A nanobody against a ParE-like toxin domain

An arginine on one of the target's helices made a natural landmark for this site, offering both a long stem to lean on and a positive tip to pair with. The target was a bacterial ParE-like toxin domain-containing protein, and the binder was a nanobody of 124 residues.

The target sequence was: MKSHATGRFWSRYRALPPPVQAQALKQYRLWLRDPTHPSLHFKPVGCLWSVRVTRSVRALGVRDGETMVWFWIGSHDEYERIIKE

The starting nanobody was: EVQLVESGGGVVQPGGSLRLSCAASGFTISTYDMYWYRQAAGIERELIAAIFGDGITLYVDSVKGRFTISRDNSENTMYLQMNSLRAEDTGLYYCARANQPGDPDDSEEPELSWGQGTLVTVSS

Backbone model:
Amino acid sequence: MKSHATGRFWSRYRALPPPVQAQALKQYRLWLRDPTHPSLHFKPVGCLWSVRVTRSVRALGVRDGETMVWFWIGSHDEYERIIKE
Amino acid sequence: EVQLVESGGGVVQPGGSLRLSCAASGFTISTYDMYWYRQAAGIERELIAAIFGDGITLYVDSVKGRFTISRDNSENTMYLQMNSLRAEDTGLYYCARANQPGDPDDSEEPELSWGQGTLVTVSS
């Protein structure tokens, strides 16, 4: 599966604390290697796909054919509001 | 005691090249995920490149094709080769180590160990 991240994703990513930025890249590397790894919590949520970055941070993607498009990363509280819509 | 010491910064013209070094002590560099960050004046540090314990590298889009992260395990040193430098690459460059080796642990907050930084100035 191919992967791409939107400009909006990157702007949100750059606003994260530096250790969280590193963890996001580590989770992405793990996702490429083994998307079933337990720490990822990679799962469908409605039409979106969710992955855990830290206890308090999630990322969201949407499948566009065989490509995962990561469009959002942020706090768990905001994530909960997004997935309910 | 974990220490990271950056060197190799300097003043360079646009289109030029620099090679940064990060000498590590107190741990074996190849067992940890290692990173380069940069910080322009007035903004937060941004991660630009990673080399993981297994040797795989990742880059943010703004440096792909221009920067290369590498390491020399026999010298316990990480490098950043910066080519085709631009004015927007100006800033303090920090090396960093993930405090936890291996796969993520959900029970702990992510933490980094930092070097002191080395200044890169790209001016025309």
């Amino acid at each position: 599966m191919k992967s791409h991240a939107t400009g909006r994703f990157w702007s949100r990513y750059r606003a994260l604390p530096p250790p969280v930025q590193a963890q996001a890249l580590k989770q992405y590397r793990l996702w490429l290697r083994d998307p079933t790894h337990p720490s990822l919590h990679f799962k469908p949520v409605g039409c979106l796909w969710s992955v855990r970055v830290t206890r308090s941070v999630r990322a969201l993607g949407v499948r566009d054919g065989e490509t995962m498009v990561w469009f959002w990363i942020g706090s768990h509280d905001e994530y909960e509001r997004i997935i309910k819509e | 005691e974990v220490q990271l010491v950056e060197s190799g910064g300097g003043v360079v013209q646009p289109g030029g090249s620099l090679r940064l070094s990060c000498a590590a002590s107190g741990f074996t560099i190849s067992t940890y995920d290692m990173y380069w960050y940069r910080q322009a004046a007035g903004i937060e540090r941004e991660l630009i490149a990673a080399i993981f314990g297994d040797g795989i590298t990742l880059y943010v889009d703004s440096v792909k094709g221009r920067f290369t992260i590498s390491r020399d395990n026999s010298e316990n040193t990480m490098y950043l080769q910066m080519n085709s430098l631009r004015a927007e690459d100006t800033g303090l460059y920090y090396c960093a180590r993930a405090n936890q080796p291996g796969d993520p642990d959900d029970s702990e907050e992510p933490e980094l160990s930092w070097g002191q930084g080395t200044l890169v100035t790209v001016s025309s």

I number residues sequentially along each chain, without an antibody scheme. At the start, that arginine, target Arg29, met the binder's CDR2 loop. The nanobody's framework lay against target Pro18, Ala22 and Leu25, while CDR3 reached across to target Arg52 and Arg55.

Every structure and effect I describe was computed, not measured. At each step, a script made a mutation in the best design so far, which I call the parent.

We began with Phe52Asp in CDR2, and what we got was a decline in predicted binding. The phenylalanine had rested on target Leu25 and Arg29, and with aspartate there was no reliable placement of the binder. An acid near an arginine may sound attractive, but it probably could not replace the ring's nonpolar surface.

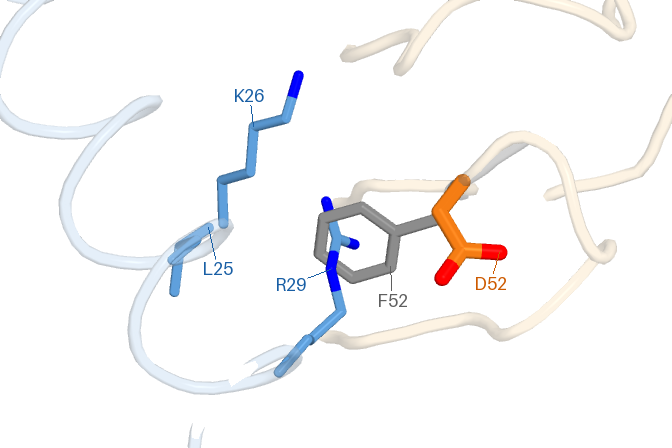
Phe52Asp is shown with the old side chain in gray, the new one in orange, and target Leu25, Lys26 and Arg29 in blue. Throughout, dashed lines are the polar contacts of just the one model drawn; the description keeps to bonds found in a majority of the models.

Ser107Thr in CDR3 was assessed next, and the binder was predicted to outperform the parent. Serine had grazed target Arg55, and threonine only grazed Thr54 and Arg55. The pose shifted, however: binder Arg45 gained a backbone hydrogen bond to target Gln21, and binder Asp61 lay against target Trp10 and hydrogen-bonded to it, while binder Pro110 left target Thr54. The benefit may therefore have come indirectly, through the framework. This design became the parent.

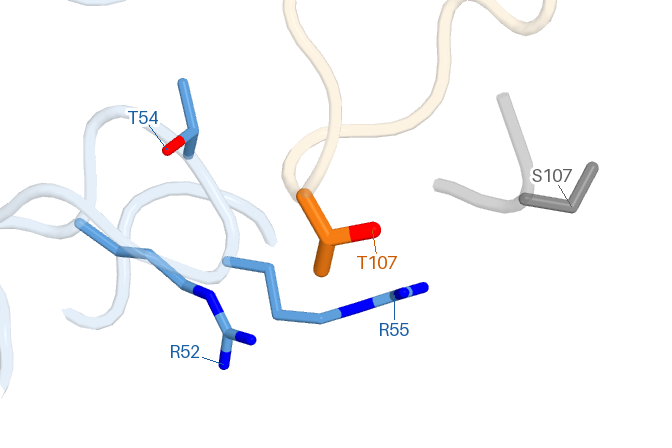
Ser107Thr is shown near target Arg52, Thr54 and Arg55, with the old binder laid onto the new pose.

With Asp54Glu applied in CDR2, predicted binding was greatly reduced. Aspartate had formed salt bridges with target Arg29 and Arg33, whereas glutamate kept only Arg29. The pose moved, and despite new contacts elsewhere, binder Arg45 and Leu47 lost their hold on target Gln21. The charge was unchanged, so the extra length seemed to be the problem.

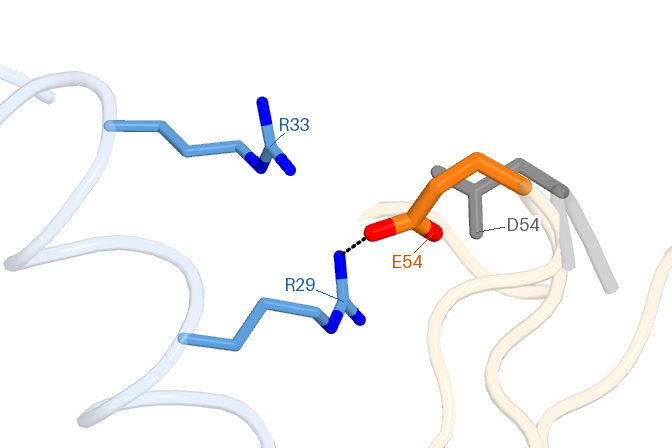
Asp54Glu is shown with target Arg29 and Arg33.

After Glu109Pro in CDR3, the binder was expected to hold on about as tightly as the parent. Proline preserved glutamate's packing against target Pro19 and Val20 and added Thr54, suggesting that the charge was dispensable. New backbone hydrogen bonds elsewhere in the loop brought no net gain, and the parent stayed.

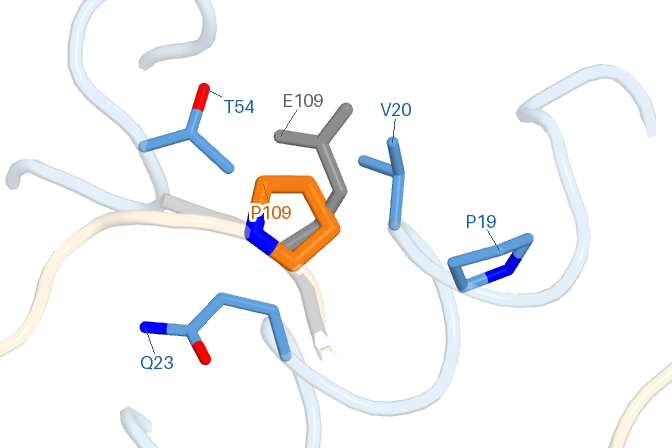
Glu109Pro appears beside target Pro19, Val20, Gln23 and Thr54.

Following Leu58His in CDR2, the modelled complex showed severely impaired binding. Leucine had nestled against target Leu25, Tyr28 and Arg29, and the variant found no dependable pose. A flat, polar ring was probably a poor match for that largely hydrophobic stretch of helix.

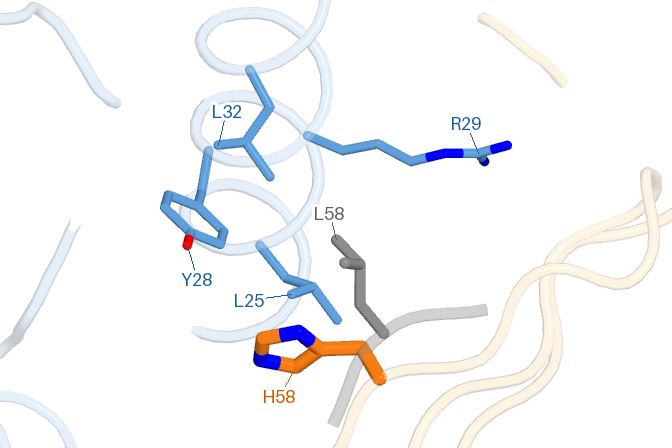
Leu58His is shown with target Leu25, Tyr28, Arg29 and Leu32.

The computed effect of Glu109Ile on binding was neutral. Isoleucine kept target Pro19 and exchanged Val20 for Gln23 and Thr54, while binder Val60 picked up target Tyr13. As with proline, this CDR3 position seemed tolerant of quite different chemistry. Glutamate was retained.

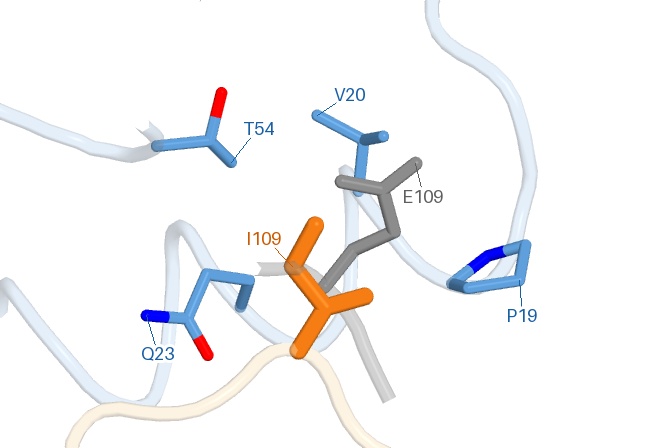
Glu109Ile appears beside target Pro19, Val20, Gln23 and Thr54.

Introducing Pro110Trp in CDR3 gave a steep decline in predicted binding. Proline had sat against target Ala22 and Gln23, while tryptophan lay on Lys26 instead. Binder Glu109 also lost target Pro19, and binder Arg45 lost its bond to target Gln21. The bulky indole probably could not fit where the compact ring had been.

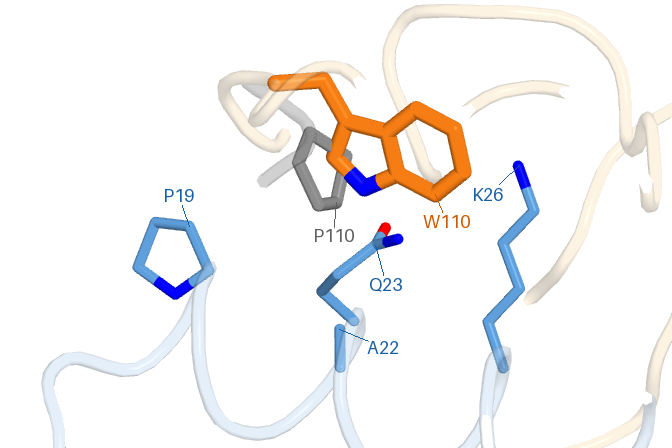
Pro110Trp is shown with target Pro19, Ala22, Gln23 and Lys26.

When Leu112His in CDR3 was assessed, the binder was predicted to underperform the parent by a wide margin. Leucine had covered target Pro18 and Pro19, and with histidine the binding arrangement became uncertain. Proline rings offer a hydrocarbon surface, which presumably left histidine's polar atoms poorly served.

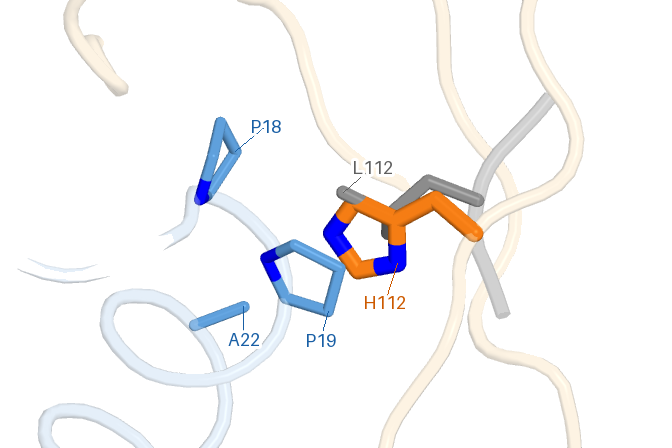
Leu112His appears with target Pro18, Pro19 and Ala22.

With Leu112Asp applied at the same position, predicted binding was also sharply reduced, and no trustworthy pose emerged. Aspartate is shorter than leucine and costly to strip of water. Together, these steps suggested that target Pro18 and Pro19 needed a nonpolar partner.

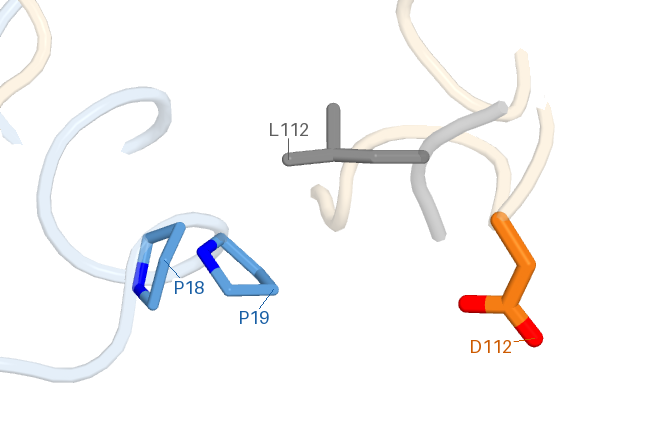
Leu112Asp is shown by target Pro18 and Pro19, with the variant laid onto the earlier design's pose.

After Leu58Arg in CDR2, the binder was expected to hold on far more loosely than the parent. Leucine's contacts with target Leu25, Tyr28 and Arg29 gave way to an unresolved pose. Repulsion from Arg29 may have contributed, but histidine had fared badly too, so lost hydrophobic fit was the simpler shared explanation.

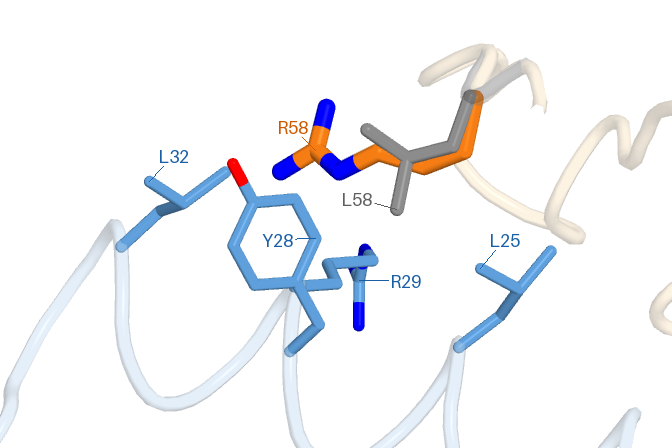
Leu58Arg is shown by target Leu25, Tyr28, Arg29 and Leu32, with the variant laid onto the earlier design's pose.

Following Glu108Tyr in CDR3, the modelled complex showed impaired binding. Glutamate had made a salt bridge with target Arg55, which tyrosine merely brushed. The loop gained some contacts elsewhere, but the framework lost contacts with target Gln21 and Ala22. Removing the charge pair was a likely part of the cost.

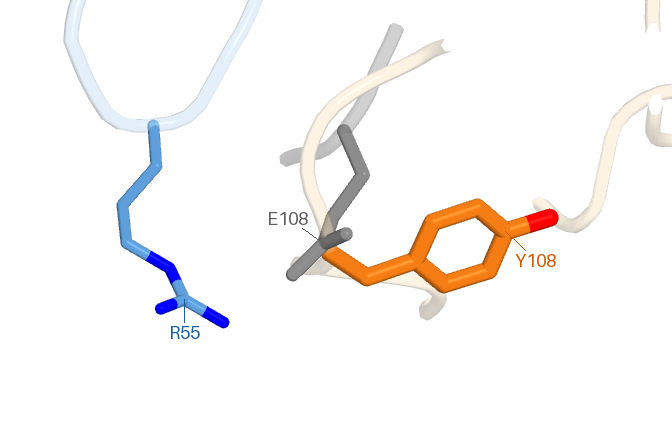
Glu108Tyr is shown with target Arg55.

The computed effect of Tyr35His in CDR1 was strongly detrimental. Tyrosine had pressed against target Ala22, and the variant could not be placed with confidence. Alanine protrudes very little, so a large ring may have been needed to reach it and fill the surrounding space.

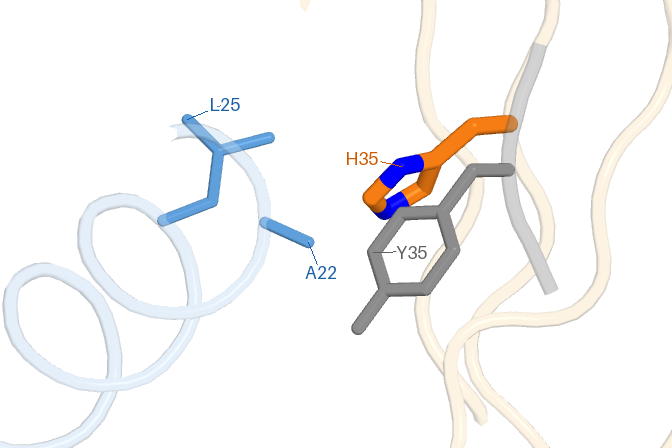
Tyr35His appears beside target Ala22 and Leu25.

Introducing Thr107Tyr in CDR3 brought a large decline in predicted binding. Threonine had only skimmed target Thr54 and Arg55, whereas tyrosine settled against Arg52. The contacts did not explain the loss, though the loop may have accommodated small side chains more easily.

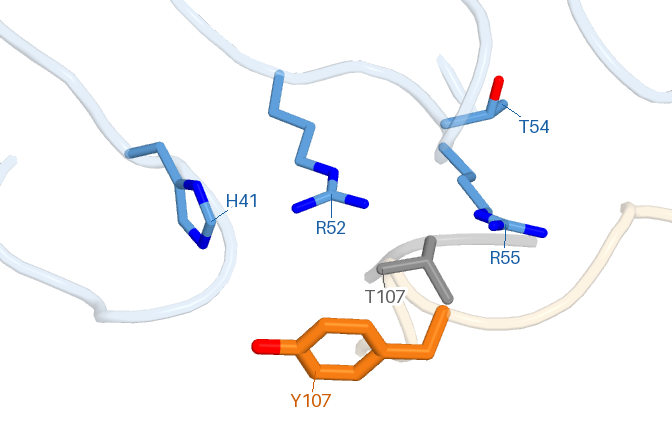
Thr107Tyr is shown with target His41, Arg52, Thr54 and Arg55.

Phe52Leu in CDR2 was assessed, and the binder was predicted to fall far short of the parent. In this parent, phenylalanine spanned target Leu25, Lys26 and Arg29. Leucine reached only Arg29, and binder Leu47 lost target Ala22. Taken with the aspartate result, this suggested that the broad ring mattered, beyond simply being hydrophobic.

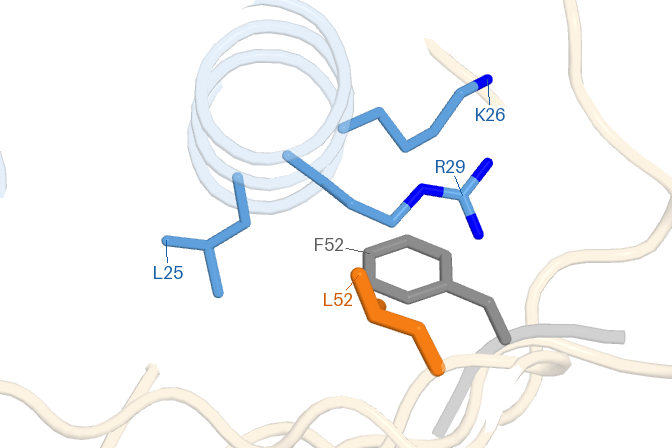
Phe52Leu appears with target Leu25, Lys26 and Arg29.

With Pro104Glu applied in CDR3, predicted binding was enhanced. Proline had touched the target in the starting design but had no consistent contact in the parent. Glutamate made a backbone hydrogen bond to target Lys26, and binder Glu109 gained packing against target Thr54. Because the new bond involved backbone, freeing the loop from proline's constraint may have mattered more than adding charge. This design became the parent, with Thr107 still in place.

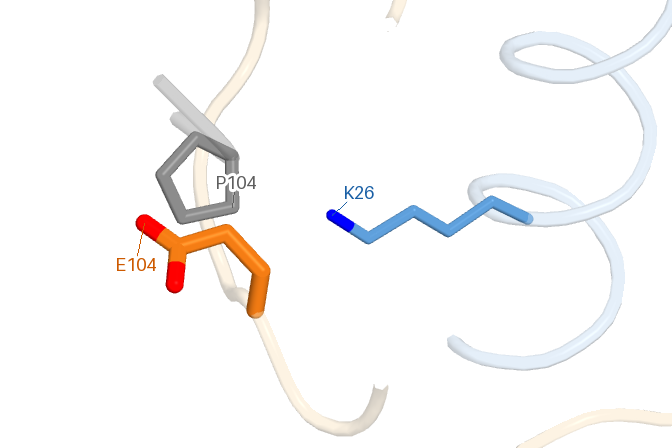
Pro104Glu is shown by target Lys26, with the old binder laid onto the new pose.

After Glu108Tyr was made in this new parent, the binder was expected to hold on far more loosely. Glutamate here had formed salt bridges with both target Arg52 and Arg55, while tyrosine simply leaned on Arg55. Despite added packing by binder Pro110, the framework lost contacts with target Trp10, Arg14 and Gln21. The mutation cost more than before, plausibly because the acid now had more to do.

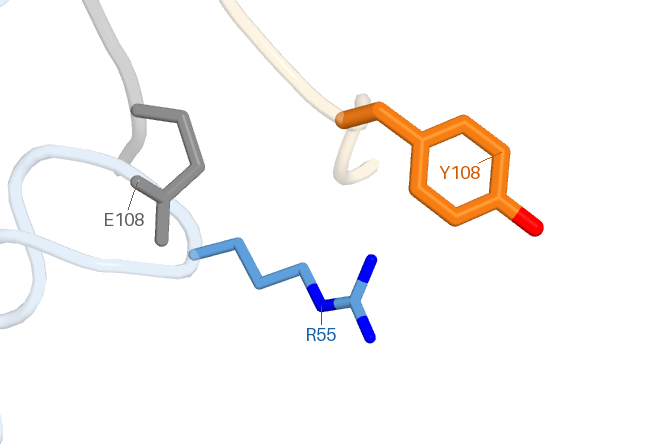
Glu108Tyr is shown by target Arg55, with the old binder laid onto the new pose.

The best design overall carried Ser107Thr and Pro104Glu. It was predicted to bind far better than the start, and its interface was modelled with confidence.

Its sequence was: EVQLVESGGGVVQPGGSLRLSCAASGFTISTYDMYWYRQAAGIERELIAAIFGDGITLYVDSVKGRFTISRDNSENTMYLQMNSLRAEDTGLYYCARANQPGDEDDTEEPELSWGQGTLVTVSS

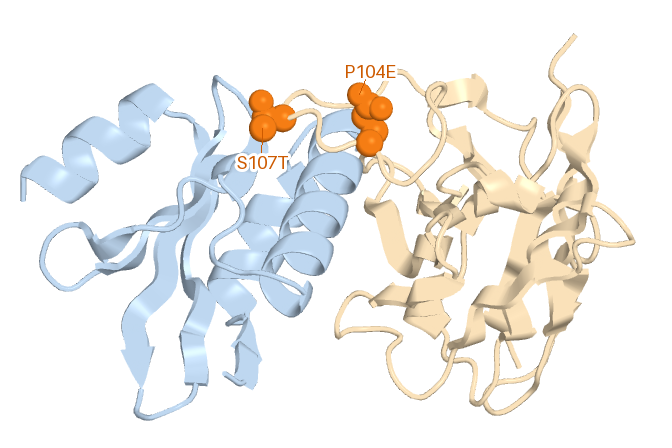
The whole final complex is shown with the target in pale blue, the binder in pale orange, and the Ser107Thr and Pro104Glu side chains as orange spheres.

So what did this target want? The predictions favored well-fitted nonpolar side chains along its helical face. Binder Phe52 supplied a broad ring over target Leu25, Lys26 and Arg29, and binder Tyr35 another over target Ala22. Leucine suited binder position 58, against target Tyr28 and Arg29, and position 112, against target Pro18 and Pro19, with compact proline at position 110. Framework contacts with target Trp10 and Gln21 accompanied the better designs, though those framework positions were never mutated.

Around that core, the predictions favored acids facing the target's arginines: a short aspartate at binder position 54 for Arg29 and Arg33, and glutamate at 108 for Arg52 and Arg55. In CDR3, they preferred threonine at 107 and glutamate over proline at 104, while 109 accepted each side chain tried. They argued against putting histidine or a charge into the nonpolar core, shrinking its aromatic rings, lengthening the acid at 54, removing the acid at 108, or placing a bulky aromatic at 107 or 110.